User: A phenylalanine sits exposed on a strand of my target, a CSD domain-containing protein from Actinomycetes, with other aromatic rings and charged loops around it. What does a nanobody need to fit there?

Target: MSPVGTGKVIRFDDVRGYGFVAPDVGGEDVFIHVNDLECDKRLIAPGVRVKFATEEGDRGLKASRVSLAEQRAEQHVQEAAGGDSVALAYEDDMACDVLTVHELRDELTEAMLTDVPSLTGQQILAVRESILALARKHCWIDE

Starting nanobody: EVQLVESGGGVVQPGGSLRLSCVASRISIKDRYMAWYRQTPGNQRDWLATIYDDGYTRYADSVKGRFTVSRDNAKNTVYLQMNSLRPEDTALYYCRDRDLGYWGQGTLVTVSS

This is the structural model for those sequences.
């Protein structure tokens, strides 16, 4: 099976149609082009996690077949050498879960009620909907 | 006609420091992604560090903590500060414009007692 890498977008210039991904396994950033995206380019932004195949290009490594990955640490594909929580050795804070729409909605509502009780109910609803729309655009959540 | 000119190489003892410069001409580095590489005898070029247009940096594990890349857009220059140099850092050092793929000529660094 061809290796499929994962990484975090460092930069994406939507005017020029290209950017760079920092691979989770380390090494030089990998070039991505909008034409190699399998998702809406507006969902690609710094911090977004993606999966991709790596190819040799004229400017160095480039990604192909770029799609969104789960927005938490990717588990390594099991191989004969093993390798389970090596990805977790990078940073503890990279072990975040991806939330469903309902989970995010509930957690946002509770957080705003608890942390910002001066918001009116109407304000909470408006902020919640804006954040959910943004999260969908960036594929931070599962439906 | 775009040129990247590296300088600052030389001979230094182990544990020493050098600061390399890469001056660009005929392009502005302001919005560009610049990177440093080195080539040791008998090997392919190794990536060392990248500095992005907003100043964010990434480093290869072999130099992290010892090398620092920086940029001065007003001088159209990228720097590589190399500390705690070791004999295995002996190499020809290159800068590169990742956006357009231009290479510099290289500057030689020799770390020897």
């Amino acid at each position: 099976m061809s290796p499929v890498g994962t990484g975090k977008v460092i930069r994406f210039d939507d005017v020029r149609g290209y950017g760079f991904v920092a691979p989770d396994v380390g090494g030089e950033d990998v070039f991505i082009h909008v034409n190699d995206l399998e998702c809406d380019k507006r969902l690609i932004a710094p911090g977004v996690r993606v999966k991709f195949a790596t190819e040799e290009g004229d400017r160095g490594l480039k990604a192909s077949r770029v799609s969104l990955a789960e927005q938490r640490a990717e588990q390594h594909v099991q191989e004969a050498a093993g390798g389970d929580s090596v990805a977790l050795a990078y940073e503890d804070d990279m072990a975040c879960d991806v939330l469903t729409v309902h989970e995010l909605r509930d957690e946002l509502t509770e957080a705003m009620l608890t942390d910002v009780p001066s918001l009116t109910g109407q304000q909470i609803l408006a902020v919640r909907e804006s954040i959910l729309a943004l999260a969908r655009k960036h594929c931070w959540i599962d439906e | 006609e775009v040129q990247l000119v590296e300088s600052g190489g030389g001979v230094v003892q182990p544990g020493g420091s050098l600061r390399l410069s890469c001056v660009a001409s005929r392009i502005s580095i302001k919005d560009r992604y610049m990177a440093w590489y080195r080539q040791t005898p008998g090997n392919q070029r190794d990536w060392l560090a990248t500095i992005y247009d907003d100043g964010y940096t990434r480093y290869a594990d072999s130099v992290k903590g010892r090398f620092t890349v920086s940029r001065d857009n007003a001088k159209n220059t990228v720097y590589l500060q190399m500390n705690s140099l070791r004999p295995e850092d002996t190499a020809l050092y290159y800068c590169r414009d990742r956006d357009l793929g231009y290479w510099g000529q290289g500057t030689l660094v020799t770390v020897s007692s």

Model: That residue is the target's Phe20, flanked by Tyr18 and Phe31. Ile10 and Arg11 lie on a nearby strand, while the loops carry Glu28, Asp29, Asp58 and Arg59. Numbering runs sequentially along each chain, without an antibody scheme. All structures and binding effects here come from computation, not measurement.

User: The binder's Thr50, in CDR2, only grazes the target's Asp29. What does T50Y do?

Model: It is computed to be unfavorable, and the complex has no reliable placement. A tyrosine ring may be too bulky for the space beside that acidic loop.

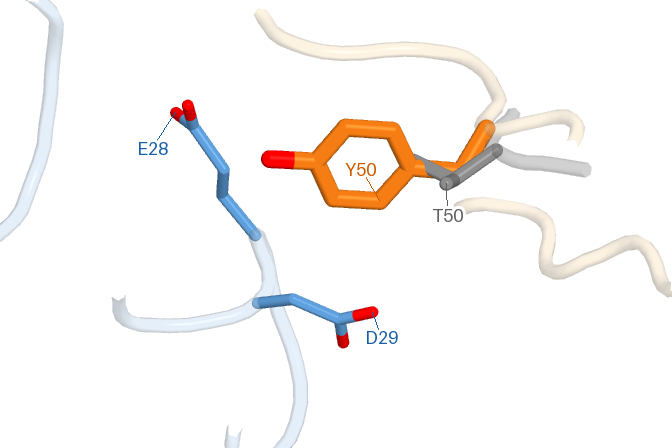
T50Y near the target's Glu28 and Asp29, with the old side chain gray, the new one orange and target residues blue. In every panel, a dashed line is a polar contact in that particular model; the text follows the consensus of the predictions, so the two can differ.

User: In CDR1, the binder's Asp31 brushes the target's Arg16. How about D31E?

Model: The computed effect is neutral, so the starting design remains the current lead. Glutamate finds no lasting partner despite its longer reach, although the binder's Arg96 and Arg98 gain hydrogen bonds to the target backbone at Asp58 and Arg59.

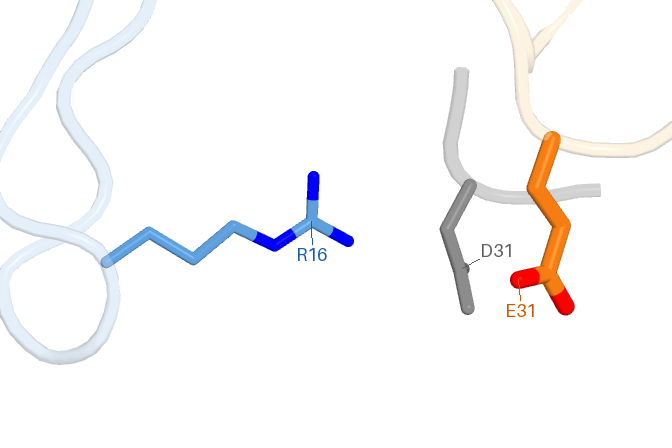
D31E beside the target's Arg16.

User: Take Y56Q/R96W/R98N/D99G. The binder's Tyr56 rests on the target's Ile10, and its Arg98 lies against Phe20 and forms a salt bridge with Glu28. Its Arg96 and the backbone of its Asp99 hydrogen-bond to the target's Arg59.

Model: Together they are computed to be unfavorable. No dependable arrangement emerges. Removing two positive charges near an acidic loop could contribute, but this design cannot single out one mutation.

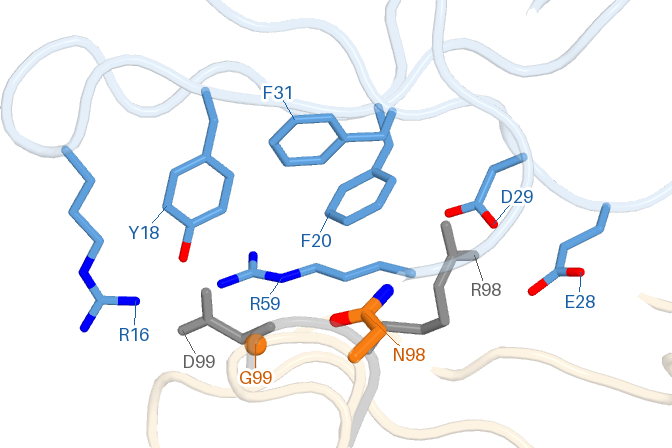
R98N and D99G laid onto the earlier pose, with target residues including Phe20, Glu28 and Arg59.

User: The binder's Arg58, in CDR2, touches the target's Ile10 and Ala22 and hydrogen-bonds to the backbone of Gly27. What about R58K?

Model: Although the charge is kept, the mutation is computed to be unfavorable, and the docking becomes uncertain. Arginine's flat guanidinium group probably offers a combination of packing and hydrogen bonding that lysine's amine cannot match.

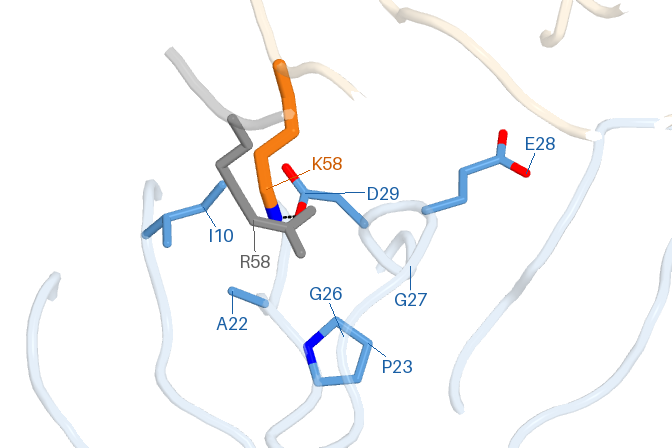
R58K near the target's Ile10, Ala22, Gly27 and Asp29.

User: In CDR3, the binder's Asp99 reaches the target's Arg59 through a backbone hydrogen bond. What happens with D99I?

Model: This is computed to be favorable and becomes the current lead. Ile99 nestles against the target's Tyr18 and Phe20, and the binder's Tyr52 gains packing with Asp29. A branched hydrocarbon likely suits those exposed rings better than a carboxylate, which is costly to strip of water.

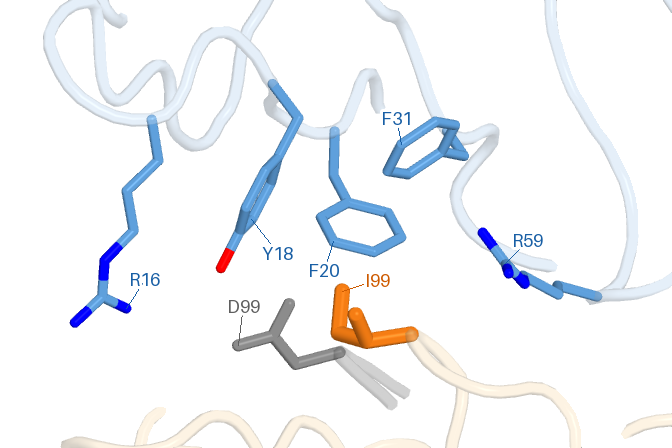
D99I among the target's Tyr18, Phe20, Phe31 and Arg59.

User: With Ile99 in place, the binder's Arg98 contacts the target's Phe20, pairs with Glu28 and hydrogen-bonds to the backbone of Asp29 and Leu61. How does R98Y fare?

Model: It is computed to be strongly unfavorable, with no trustworthy model of the complex. Tyrosine cannot supply the salt bridge, and these surroundings apparently offer nothing to make up for the lost polar contacts.

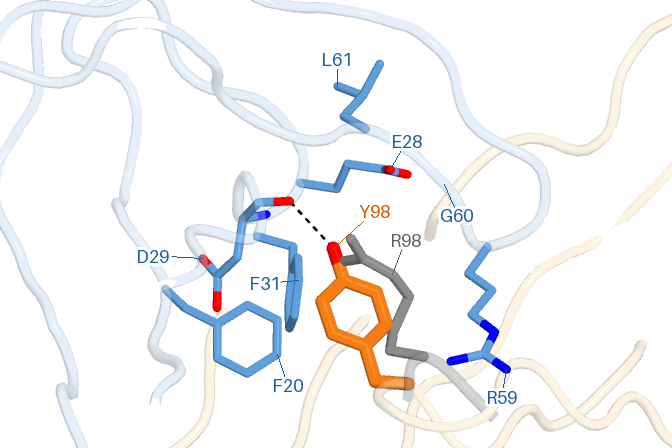
R98Y near the target's Phe20, Glu28, Asp29 and Leu61.

User: The binder's Asp31 has no consistent target partner in the current lead. And D31N?

Model: Computed binding is essentially unchanged. Asparagine finds no partner either, and a salt bridge between the binder's Asp53 and the target's Arg11 drops out. Taken with D31E, this suggests that the charge and length of this side chain matter little.

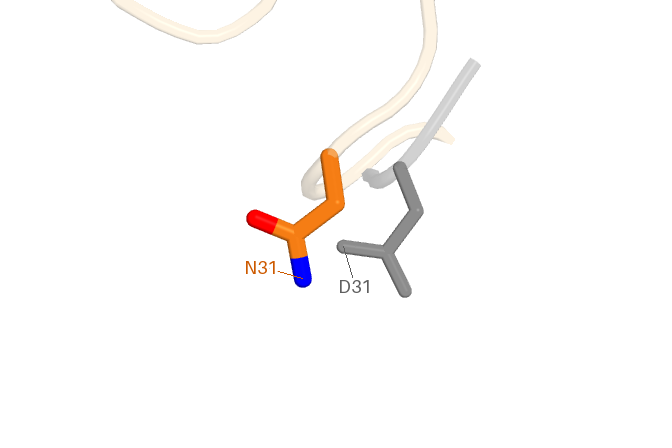
D31N, with no target residue close enough to be drawn.

User: The binder's Tyr52, in CDR2, lies against the target's Ile10, Arg11, Phe20 and Asp29, and hydrogen-bonds to Asp29. What does Y52E do?

Model: The mutation is computed to be highly unfavorable, and the nanobody has no convincing position on the target. Tyrosine seems to do double duty, covering nonpolar surface with its ring while donating a hydrogen bond. Glutamate loses both abilities and would bring a negative charge toward the target's Asp29.

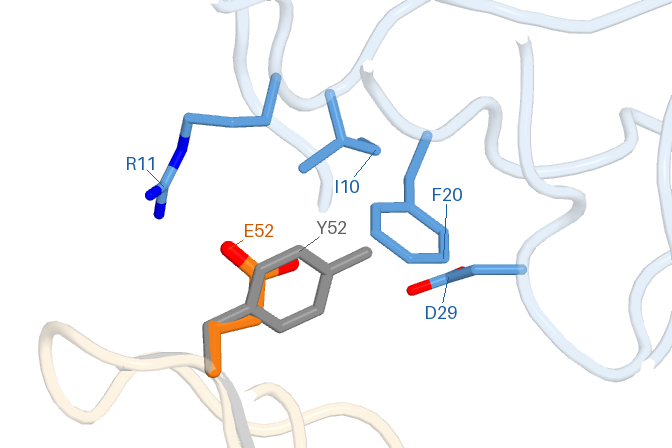
Y52E laid onto the earlier pose, with the target's Ile10, Arg11, Phe20 and Asp29.

User: Farther along CDR2, the binder's Tyr56 leans on the target's Ile10. How about Y56I?

Model: It comes out neutral in the predictions. Isoleucine makes no persistent contact, and the target's Asp29 trades a salt bridge with the binder's Arg58 for one with its Arg98. The ring at position 56 therefore looks dispensable.

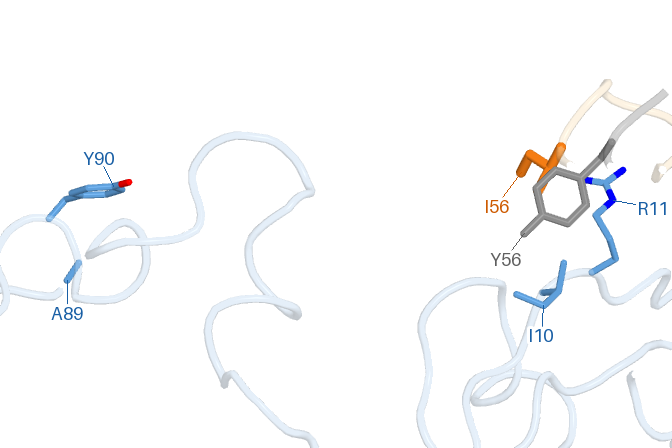
Y56I near the target's Ile10 and Arg11.

User: The binder's Gly101, in CDR3, just skims the target's Arg59. What about G101S?

Model: No real change is computed, so the current lead still carries only D99I. Serine touches the target's Arg59 and hydrogen-bonds to the backbone of Asp58, while the binder's Asp53 loses its salt bridge to Arg11. The gains and the loss may cancel.

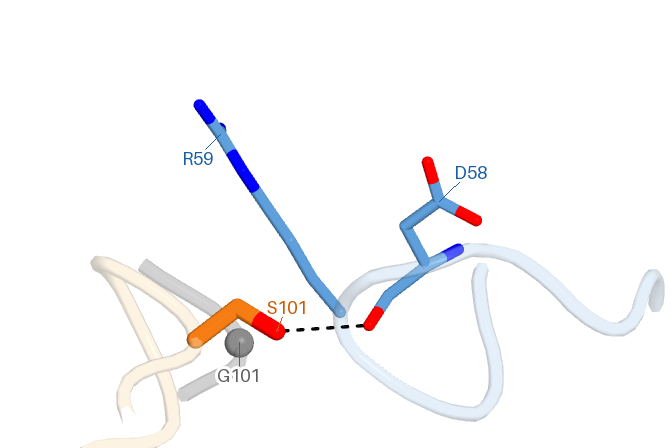
G101S beside the target's Asp58 and Arg59.

User: Back to the binder's Arg98, which meets the target's Phe20, Glu28 and the backbone of Asp29 and Leu61. What does R98N do alone?

Model: Asparagine is computed to be unfavorable, leaving the binding geometry unresolved. Short and uncharged, it probably cannot both cover the target's Phe20 and reach Glu28.

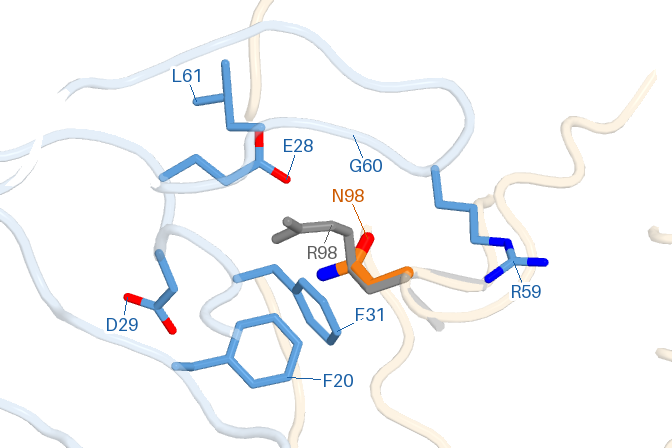
R98N laid onto the earlier pose, with the target's Phe20, Glu28, Asp29 and Leu61.

User: In CDR1, the binder's Tyr33 sits against the target's Tyr18 and Phe20. What happens with Y33P?

Model: Proline is computed to be favorable, and the current lead now carries Y33P/D99I. Pro33 keeps the contact with the target's Phe20 but gives up Tyr18. The binder's Tyr56 picks up Arg11, while its Tyr52, Asp53 and Arg58 each shed contact. These changes do not explain the gain, though proline might stiffen the loop or leave more room for the binder's Ile99.

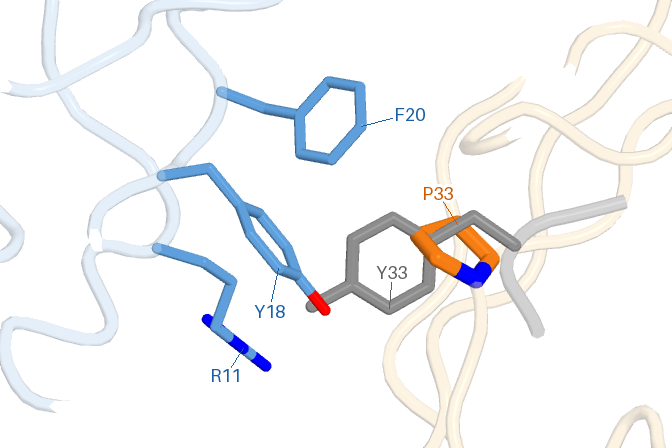
Y33P near the target's Arg11, Tyr18 and Phe20.

User: Next door, the binder's Arg32 has no regular contact with the target. And R32L?

Model: Its computed effect is negligible. Leucine does not engage the target either, which probably accounts for the tolerance. The binder's Asp31 loses a backbone hydrogen bond to the target's Arg16, and its Tyr56 slips off Arg11.

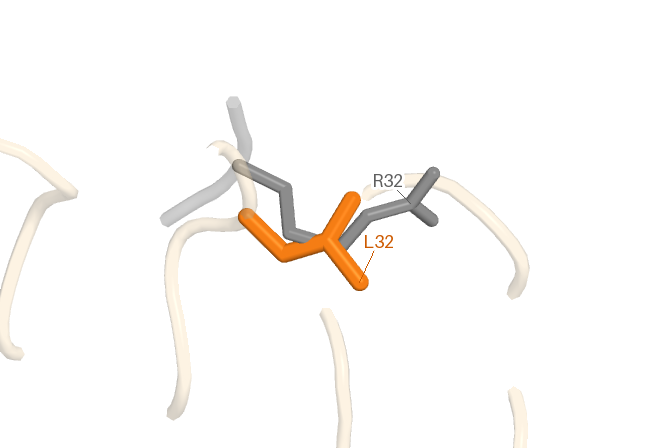
R32L, with no target residue near enough to be shown.

User: With Pro33 present, the binder's Arg98 still touches the target's Phe20, pairs with Glu28 and bonds to the backbone of Asp29. How does R98Y fare here?

Model: It is computed to be unfavorable, so the current lead stands. Tyr98 rests on the target's Phe20 but does not engage Glu28 or Asp29. The binder's Arg58 gains contact with Ala22 and its Arg96 bonds to the Arg59 backbone, while its Asp31 and Tyr56 let go of Arg16 and Arg11. The likely cost is the missing salt bridge to Glu28.

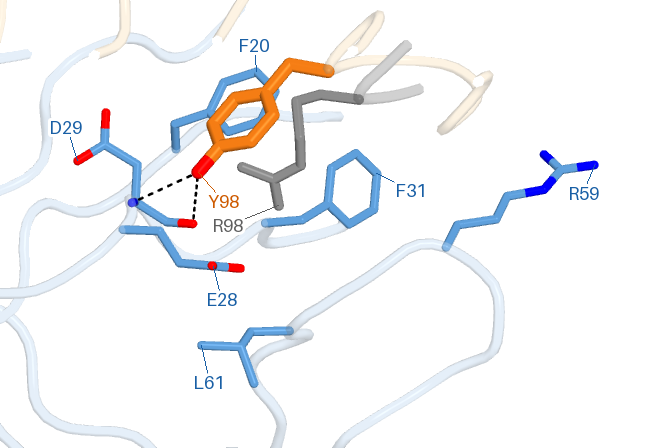
R98Y with the target's Phe20, Glu28, Asp29 and Phe31.

User: Take R32L/Y56D/R98Y/G101N. The binder's Arg32 has no partner, its Tyr56 touches the target's Ile10 and Arg11, its Arg98 holds Phe20, Glu28 and Asp29, and its Gly101 grazes Arg59.

Model: The combination is computed to be favorable and becomes the current lead. The binder's Asp56 forms a salt bridge with the target's Arg11, its Asn101 hydrogen-bonds to the Arg59 backbone, and its Leu32 stays uninvolved. Its Tyr98 now fits against the target's Phe20, Phe31 and Glu28, hydrogen-bonding to the last.

Elsewhere, the binder's Arg96 takes over the salt bridge to Glu28, and its framework residues Arg45 and Trp103 reach the target's Asp58 and Arg59. Its Arg58 loses the bond to Gly27, and its Ile99 leaves Phe20. The handover to Arg96 may explain why tyrosine is accommodated here, but no single mutation can take the credit.

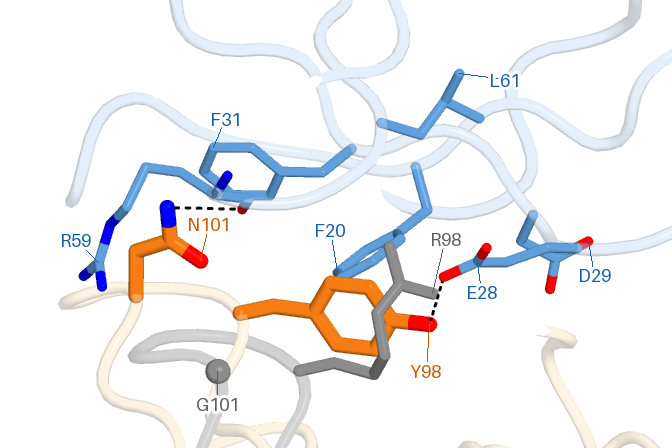
R98Y and G101N near the target's Phe20, Glu28, Phe31 and Arg59.

User: What about P33L/Y52M/R96K/Y98W? The binder's Pro33 touches the target's Phe20, and its Tyr52 contacts Arg11, Phe20 and Asp29. Its Arg96 pairs with Glu28, and its Tyr98 meets Phe20, Glu28 and Phe31.

Model: This set is computed to be strongly unfavorable, and no credible complex is predicted. It removes the hydroxyls that bond to the target's Glu28 and Asp29 and reshapes the surface covering Phe20. Any of these changes could be responsible.

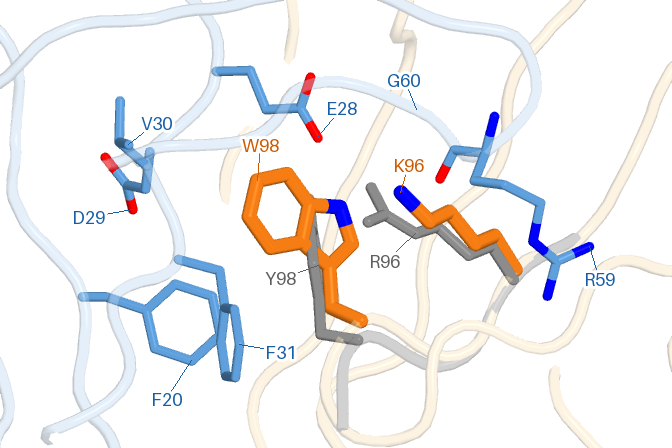
Y98W and R96K laid onto the earlier pose, with the target's Phe20, Glu28, Asp29 and Phe31.

User: Which design is best overall?

Model: The one carrying R32L/Y33P/Y56D/R98Y/D99I/G101N. It is predicted to bind far better than the start, with moderate confidence in the modelled interface.

Final nanobody: EVQLVESGGGVVQPGGSLRLSCVASRISIKDLPMAWYRQTPGNQRDWLATIYDDGDTRYADSVKGRFTVSRDNAKNTVYLQMNSLRPEDTALYYCRDYILNYWGQGTLVTVSS

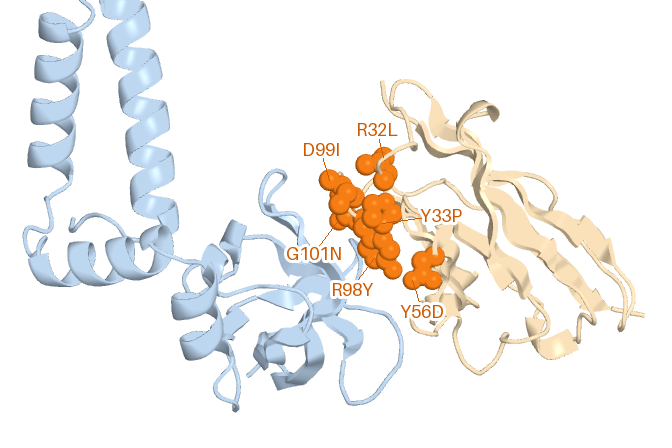
The final complex, with the target pale blue, the binder pale orange and side chains that differ from the start as orange spheres.

User: So what does this target want from a binder?

Model: The predictions favor nonpolar cover over the target's Tyr18, Phe20 and Phe31, supplied by the binder's compact Pro33, branched Ile99 and aromatic Tyr52 and Tyr98. For the target's Glu28 and Asp29, they favor positive charges and hydrogen-bond donors: the binder's Arg96, Tyr98 and framework Tyr37 for the first, and its Arg58 and Tyr52 for the second.

At the edges of the best model, the binder's acidic Asp54 and Asp56 meet the target's Arg11, and its polar Asn101 bonds to the Arg59 backbone, though neither new residue is assessed alone. The binder's positions 31 and 32 tolerate the substitutions tried.

The predictions argue against a bulky ring at binder position 50, an acid at 52, lysine at 58, and giving up Arg98 unless another residue supplies the salt bridge to the target's Glu28.